Mutations in a nanobody designed against archaeal Rpo5

The target is the archaeal DNA-directed RNA polymerase subunit Rpo5.

Target sequence: MAAKKEFDIFTHELVPEHRILSEEEKEELLRKYRIKISQLPQIKASDPAVVALGAKPGDVLEIKRKSPTAGYYYYYRLVVED

Starting nanobody, numbered sequentially along the chain: QVQLVETGGGLVQPGGSLRLSCTASGFTVRDAYMNWVRQAPGKGLEWLSGITEGGGSTSYADSVKGRFTISRDNAKNTLYLQMNSLQPDDTAVYFCARFNVYEEYGSRRLRIYWGQGTQVTVSS

This is the structural model for those sequences.
Amino acid sequence: MAAKKEFDIFTHELVPEHRILSEEEKEELLRKYRIKISQLPQIKASDPAVVALGAKPGDVLEIKRKSPTAGYYYYYRLVVED
Amino acid sequence: QVQLVETGGGLVQPGGSLRLSCTASGFTVRDAYMNWVRQAPGKGLEWLSGITEGGGSTSYADSVKGRFTISRDNAKNTLYLQMNSLQPDDTAVYFCARFNVYEEYGSRRLRIYWGQGTQVTVSS
């Protein structure tokens, strides 16, 4: 199992792609899922992806990952202060 | 195909040193924004150090400044992290990462290419 786990990690690229949603996209996301922004999973402003992207607290990131069967899988995180 | 492979992890006593290596394929390390990131047991990701495209600038998190040194060997297409004065708090899985920032369809995007990670354990 260790070798399979290492192989899975090694091949997971699977390169997640991050971007900052526009204000319009953020509003649409919240409306589509009928949630408040505070209900999104969070990511700290100090996170290396946040810093590299230039995102600030209040921004929502869209994270795109490849799915083995469905093409791509998207999930969202709210940038928050440390 | 982009690949990053970390080596050099292991068990070391407090106060000891290790040098991690990250060998890249599918792109040229010299032209990339390369980074080291670690994850301690039960904790989130912690960025440690980065070296900019062309190697003009290096930067470090306060937690490792003065103890860790990022460098690269362009001939071997390899990134390094020299870690000195290691303490138990430095125990973690260490990842090499290429941070690729670009614009596409008017949107700023970040794609991160990760290595598999290498375990560093600092214990007496």

All structures and effects on binding described here are computed predictions, not laboratory measurements.

The first mutant, L110V/I112R, alters the binder's CDR3 loop. Leu110 pairs its backbone with target His18 and rests against His18, Ala49, Ala52 and Leu53, while binder Ile112 only grazes the target. The mutant ranks worse than the starting design and is dropped. It has no reliable binding position; a shortened hydrophobic anchor or a charge beside a largely nonpolar patch could be responsible.

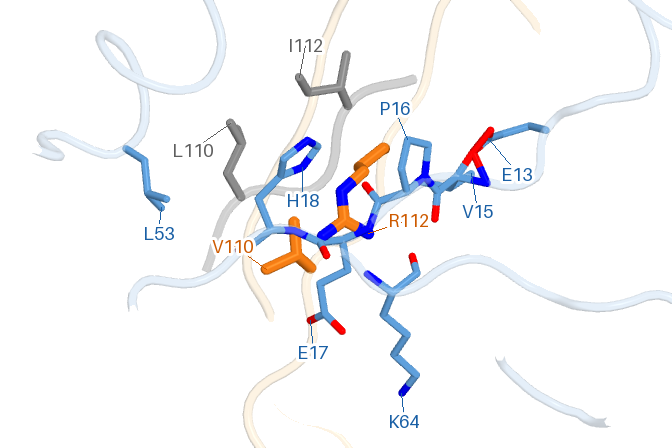
L110V/I112R overlaid on the earlier pose near target Val15, His18 and Leu53, with old side chains gray, new ones orange and target residues blue. Only one of the repeated predictions is pictured each time, with dashes for its possible hydrogen bonds; the text goes by what most predictions agree on, which may be fewer bonds.

In R111K/Y113R, binder Arg111 initially contacts target Val15 and forms a salt bridge with Glu17, whereas binder Tyr113 has no lasting partner. Predicted affinity increases, and this mutant becomes the working design. Lys111 only brushes target Val15 and Pro16, and Arg113 makes no consistent contact. The binder shifts, however, so that its framework Trp47 forms a backbone hydrogen bond with target Ser46 and its Trp114 meets target Pro48. These contacts may outweigh the lost salt bridge.

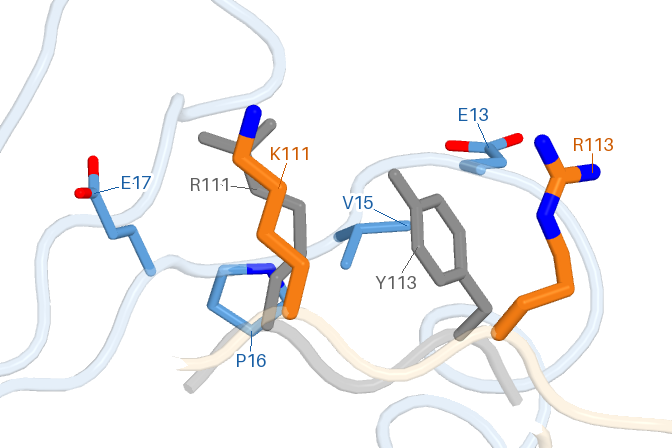
R111K/Y113R beside target Glu13, Val15, Pro16 and Glu17.

R108W/R109S replaces two binder arginines. Arg108 hydrogen-bonds to the backbone of target Leu53, and Arg109 forms a salt bridge with target Glu17 while lying against the target's positively charged Arg19. The pair is predicted to be very harmful. No dependable complex emerges, plausibly because both polar links are disturbed at once.

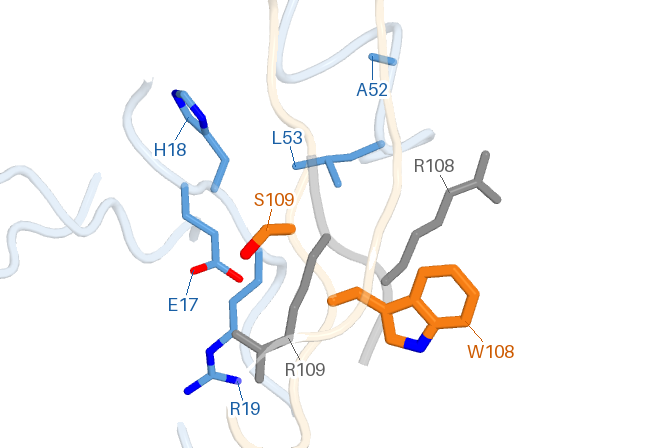
R108W/R109S overlaid on the earlier pose near target Glu17, Arg19 and Leu53.

V101Y enlarges a binder valine that lightly touches target Ala52. Predicted affinity decreases sharply, and the binder cannot be placed with confidence. Although the valine makes little contact, its position may lack room for an aromatic ring.

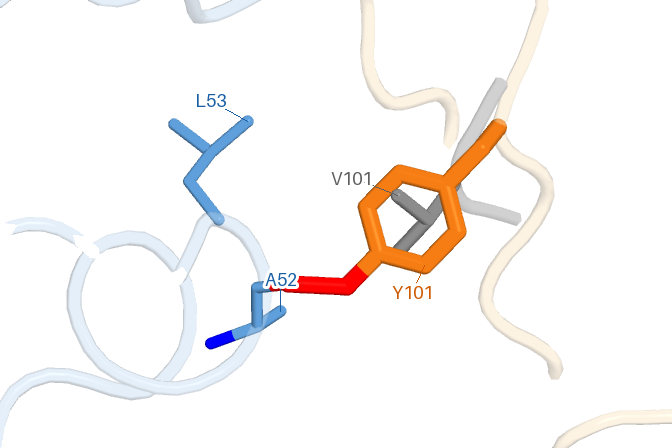
V101Y beside target Ala52 and Leu53.

R109K/K111V changes binder Arg109, the salt-bridge partner of target Glu17, and Lys111, which skims target Val15 and Pro16. This mutant ranks far worse, and its binding geometry is uncertain. Lysine keeps the charge at 109 but may not replace arginine's broad hydrogen-bonding group; losing the charge at 111 is an equally possible cause.

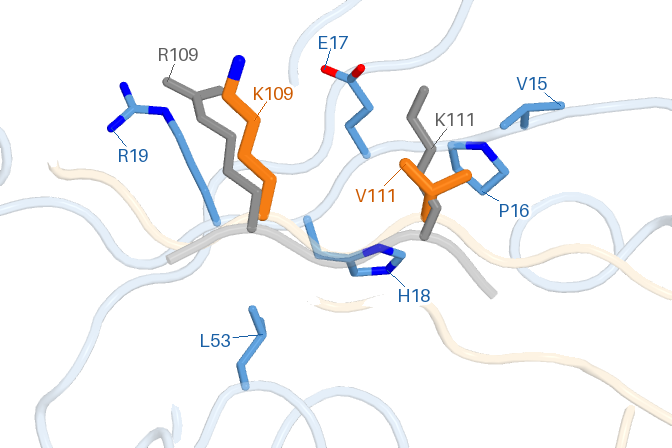
R109K/K111V with target Val15, Pro16, Glu17 and Arg19.

G55D/E104R combines a CDR2 mutation at Gly55, which has no regular target contact, with a charge reversal at binder Glu104, which lies near target Glu17. Predicted affinity increases greatly, and both mutations enter the working design. Neither new residue holds a steady contact, but binder Leu110 gains another hydrogen bond from its backbone to target His18. Relief of repulsion between the glutamates is a reasonable explanation, although neither mutation is tested alone.

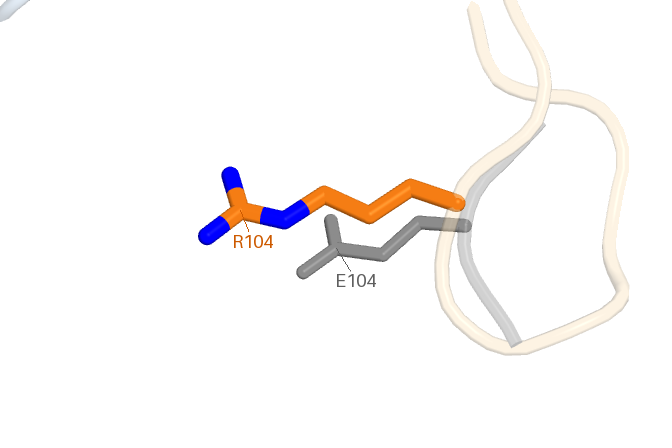
E104R, with the old binder overlaid on the new pose and no target residue close enough to draw.

R109H/K111Y acts on two basic residues. In the updated working design, Arg109 still pairs with target Glu17, while Lys111 hydrogen-bonds to the backbone of target His12 and lies against His12, Val15 and Glu17. The mutant ranks far worse. His109 offers Glu17 a hydrogen bond in place of the salt bridge, and Tyr111 retains only Val15. Binder Arg108 gains a bond to the target Leu53 backbone, but Leu110 loses its added bond to His18. Reduced positive charge around Glu17 probably contributes.

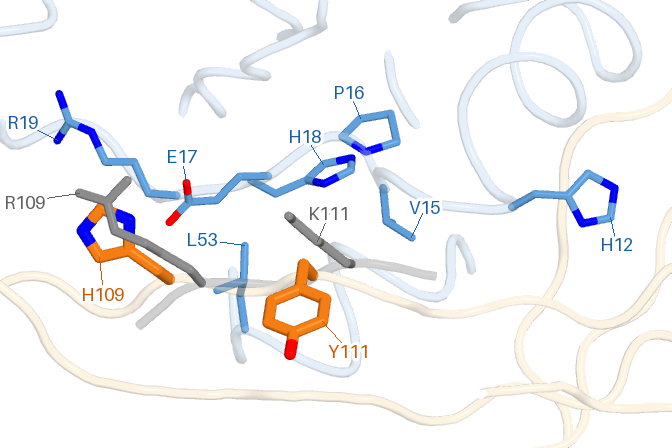
R109H/K111Y with target His12, Val15, Glu17 and Arg19.

In Y102W/R108Q, the binder's original Tyr102 touches and hydrogen-bonds to target Glu17, and Arg108 bonds to the backbone of target Ala52. A large decrease in predicted affinity follows. Trp102 still touches Glu17 without the hydrogen bond, and Gln108 makes only glancing contacts. Binder Ile112 reaches target Pro48, but Leu110 again loses its added bond. Packing alone seems a poor substitute for these polar links.

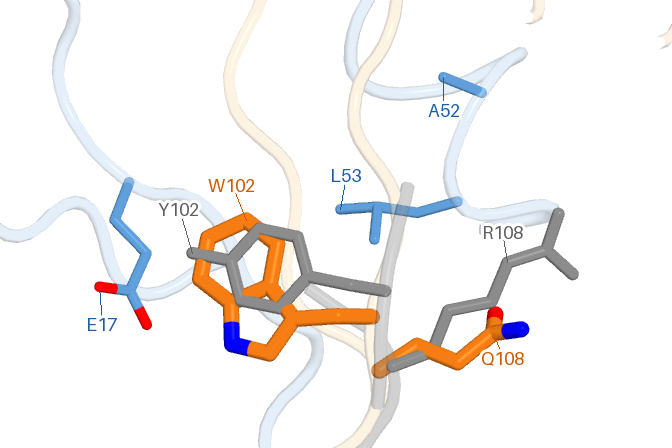
Y102W/R108Q near target Glu17, Ala52 and Leu53.

R108G/R109P replaces the binder side chains that engage the target's Ala52 backbone and Glu17. The combination is predicted to be strongly harmful and yields no well-defined complex. Besides deleting those interactions, a flexible glycine next to a constrained proline may distort the loop leading into Leu110.

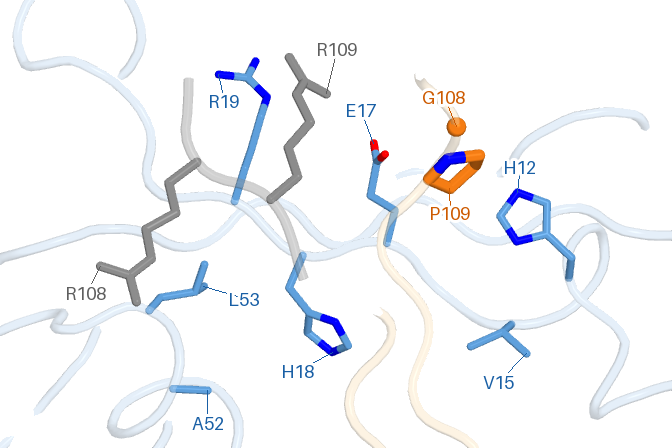
R108G/R109P overlaid on the earlier pose near target Glu17, Arg19 and Ala52.

Y102G removes the binder ring and hydroxyl that meet target Glu17. On its own, this mutation ranks far worse, leaving the binding position unresolved. Tyr102 therefore appears important, whether for its hydrogen bond, its packing or its support of the loop's shape.

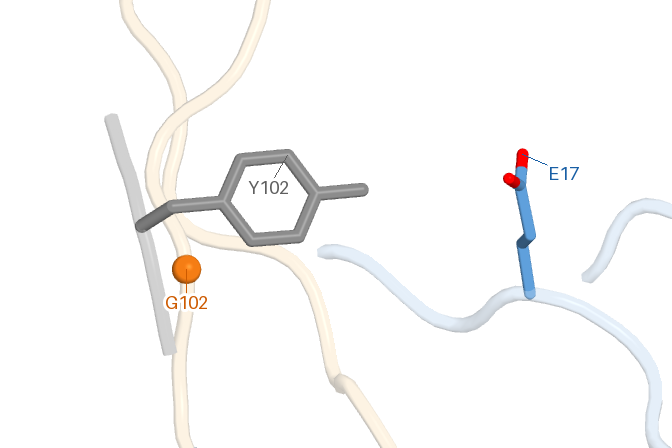
Y102G beside target Glu17.

F99Y/R113Y adds a hydroxyl to binder Phe99, which covers target Pro48 and Ala52, and reverts Arg113, which now rests on target Val15. Predicted affinity decreases markedly. Tyr113 keeps the Val15 contact, but Tyr99 trades Ala52 for Ala49 and the binder moves. Its Val37 and Leu45 leave target Pro48, and its Trp47 loses the bond to Ser46. New contacts from binder Val101 to target Ala52, and from Ile112 to Pro16 and His18, apparently fail to compensate.

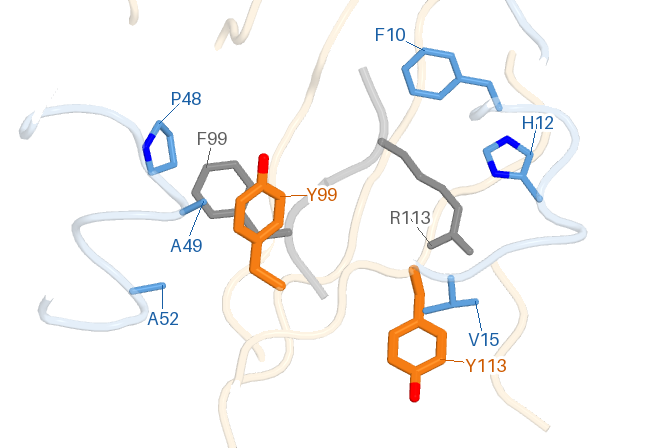
F99Y/R113Y with target Val15, Pro48, Ala49 and Ala52.

R109W/I112L puts tryptophan in place of binder Arg109, which pairs with target Glu17 and lies against Arg19. It also moves the branch point of binder Ile112, which is in slight contact with target Val15, Pro48 and Ala49. The mutant ranks much worse, with no convincing arrangement of the two proteins. Exchanging the salt bridge for a bulky neutral ring is the likelier cause, though I112L may contribute.

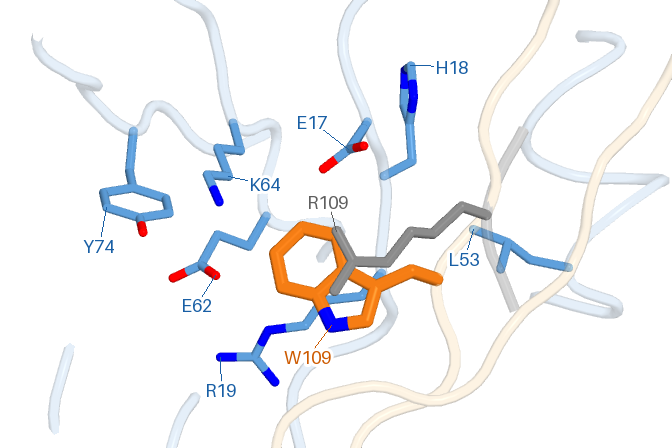
R109W near target Glu17, His18, Arg19 and Leu53.

G54D/F99Y again substitutes binder Phe99, which lies over target Pro48 and Ala52, together with CDR2 Gly54, which has no persistent contact. This pair is predicted to be very harmful. Asp54 finds no stable partner, and the binder shifts with the same gains and losses as in F99Y/R113Y. F99Y is never tested alone, but the repeated pattern suggests that a hydroxyl suits this nonpolar patch poorly.

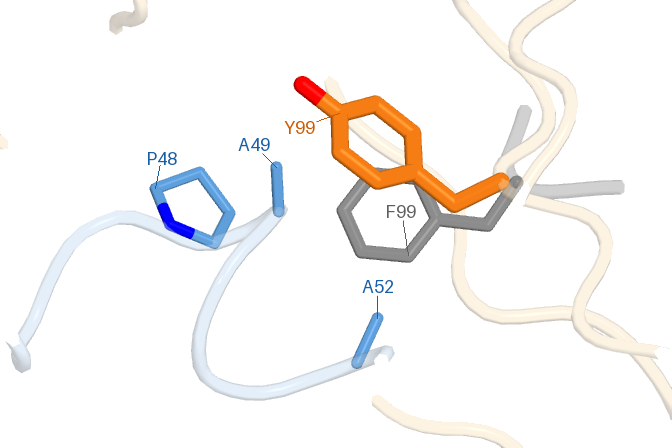
F99Y beside target Pro48, Ala49 and Ala52.

L110Y/R113F introduces two aromatic rings. Binder Leu110 hydrogen-bonds through its backbone to target His18 and sits among His18, Ala49, Ala52 and Leu53, while binder Arg113 leans on target Val15. Predicted affinity decreases steeply, and the new contacts cannot be assigned reliably. Tyrosine may be too long and polar for the space that leucine fills, although the loss of charge at 113 could also matter.

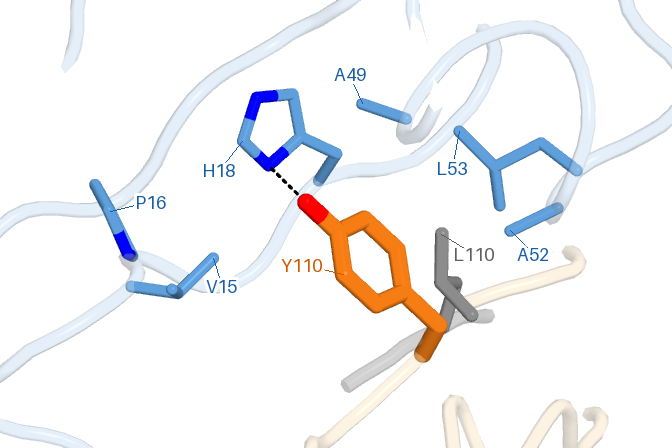
L110Y among target His18, Ala49, Ala52 and Leu53.

N100D gives a negative charge to binder Asn100, a CDR3 residue with no sustained target contact. The mutation is predicted to be helpful and joins the working design. Asp100 likewise has no lasting partner on the target, so the contacts do not explain the gain. One possibility is that it steadies a loop now rich in basic residues.

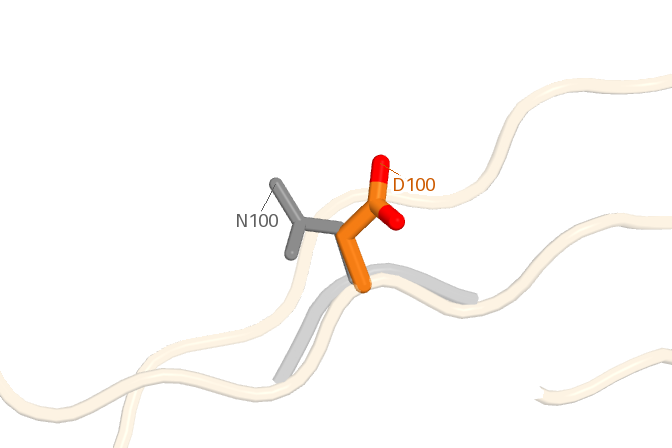
N100D, with no target residue close enough to draw.

R108M/L110Y changes binder Arg108, which bonds to the target Ala52 backbone, and Leu110, which nestles between target His18 and the helix bearing Ala49, Ala52 and Leu53. The mutant ranks far worse than the new working design and has no trustworthy binding position. Methionine cannot donate arginine's hydrogen bond, and a second poor result with Tyr110 is consistent with crowding, but the two effects cannot be separated.

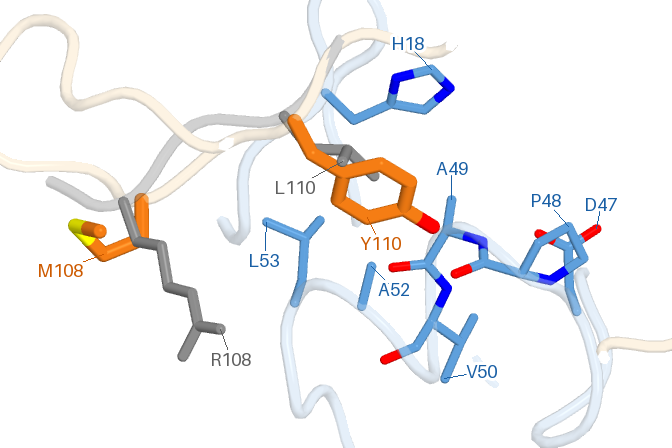
R108M/L110Y overlaid on the earlier pose near target His18, Ala49, Ala52 and Leu53.

In F99L/R108W, both binder residues meet that same target helix, Phe99 at Pro48 and Ala52, and Arg108 at the Ala52 backbone. A large decrease in predicted affinity results, and the complex is poorly defined. Leucine may cover the proline less well than a flat aromatic ring, while tryptophan lacks arginine's charge and flexible reach.

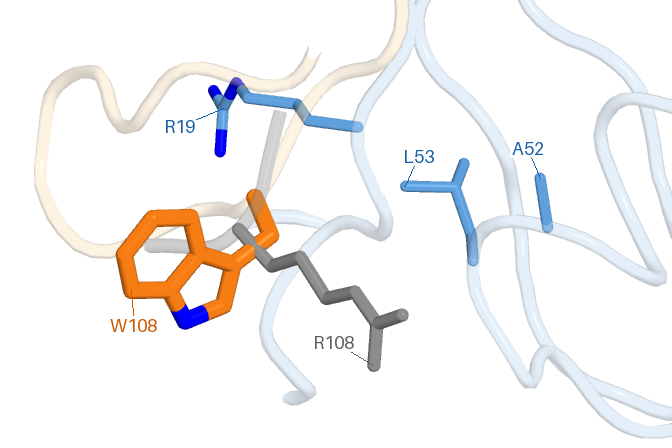
R108W overlaid on the earlier pose near target Arg19, Ala52 and Leu53.

T52D/K111R alters binder Thr52, a CDR2 residue without a regular target partner, and restores arginine at 111. Lys111 at this point hydrogen-bonds to both the backbone and side chain of target His12 and touches Val15 and Glu17. The pair is predicted to be harmless, ranking about the same, and the working design stays unchanged. Asp52 makes no enduring contact. Arg111 keeps the packing, bonds to the His12 and Val15 backbones and forms a salt bridge with Glu17, but lacks the bond to the His12 side chain. Either basic residue seems to fit here.

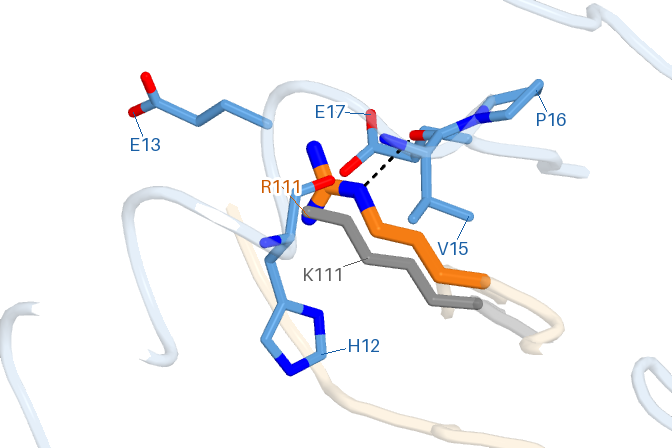
K111R beside target His12, Val15 and Glu17.

The best design overall carries G55D/N100D/E104R/R111K/Y113R. It ranks far better than the starting nanobody, and its interface is predicted with confidence.

Final sequence: QVQLVETGGGLVQPGGSLRLSCTASGFTVRDAYMNWVRQAPGKGLEWLSGITEGDGSTSYADSVKGRFTISRDNAKNTLYLQMNSLQPDDTAVYFCARFDVYERYGSRRLKIRWGQGTQVTVSS

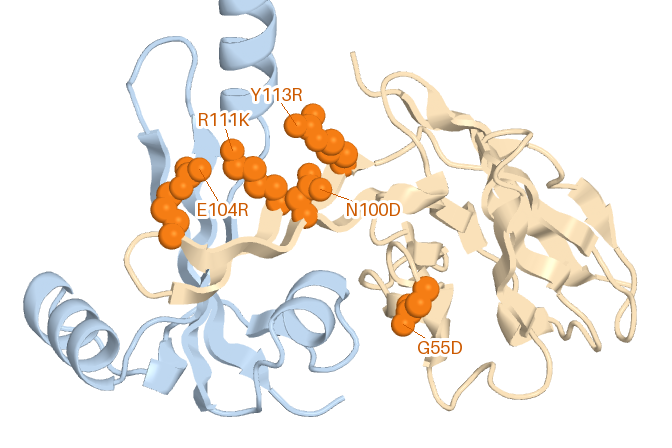
The final complex, with the target pale blue, the binder pale orange and the side chains that differ from the start as orange spheres.

The predictions favor a binder that covers the target's nonpolar helix with closely fitting hydrophobic side chains. Binder Val37, Leu45, Trp47, Phe99 and Trp114 gather around target Pro48, and binder Leu110 fits between the helix and target His18. Backbone hydrogen bonds from Trp47 to target Ser46 and from Leu110 to His18 accompany this packing, and binder Arg108 bonds to the helix backbone. Around target Glu17, the preference is for hydrogen-bond donors and positive charge: tyrosine at binder position 102, arginine at 109, and lysine or arginine at 111, which also reaches target His12. The favored design also has Arg113 against target Val15, arginine in place of glutamate at 104, and aspartate at 100, whose benefit involves no steady contact.

The predictions argue against an acidic side chain close to target Glu17, a bulky ring at binder position 101 and removal of the Tyr102 side chain. Replacing Phe99, Arg108, Arg109 or Leu110 also appears unfavorable, even with similar residues, although that evidence comes entirely from paired mutations.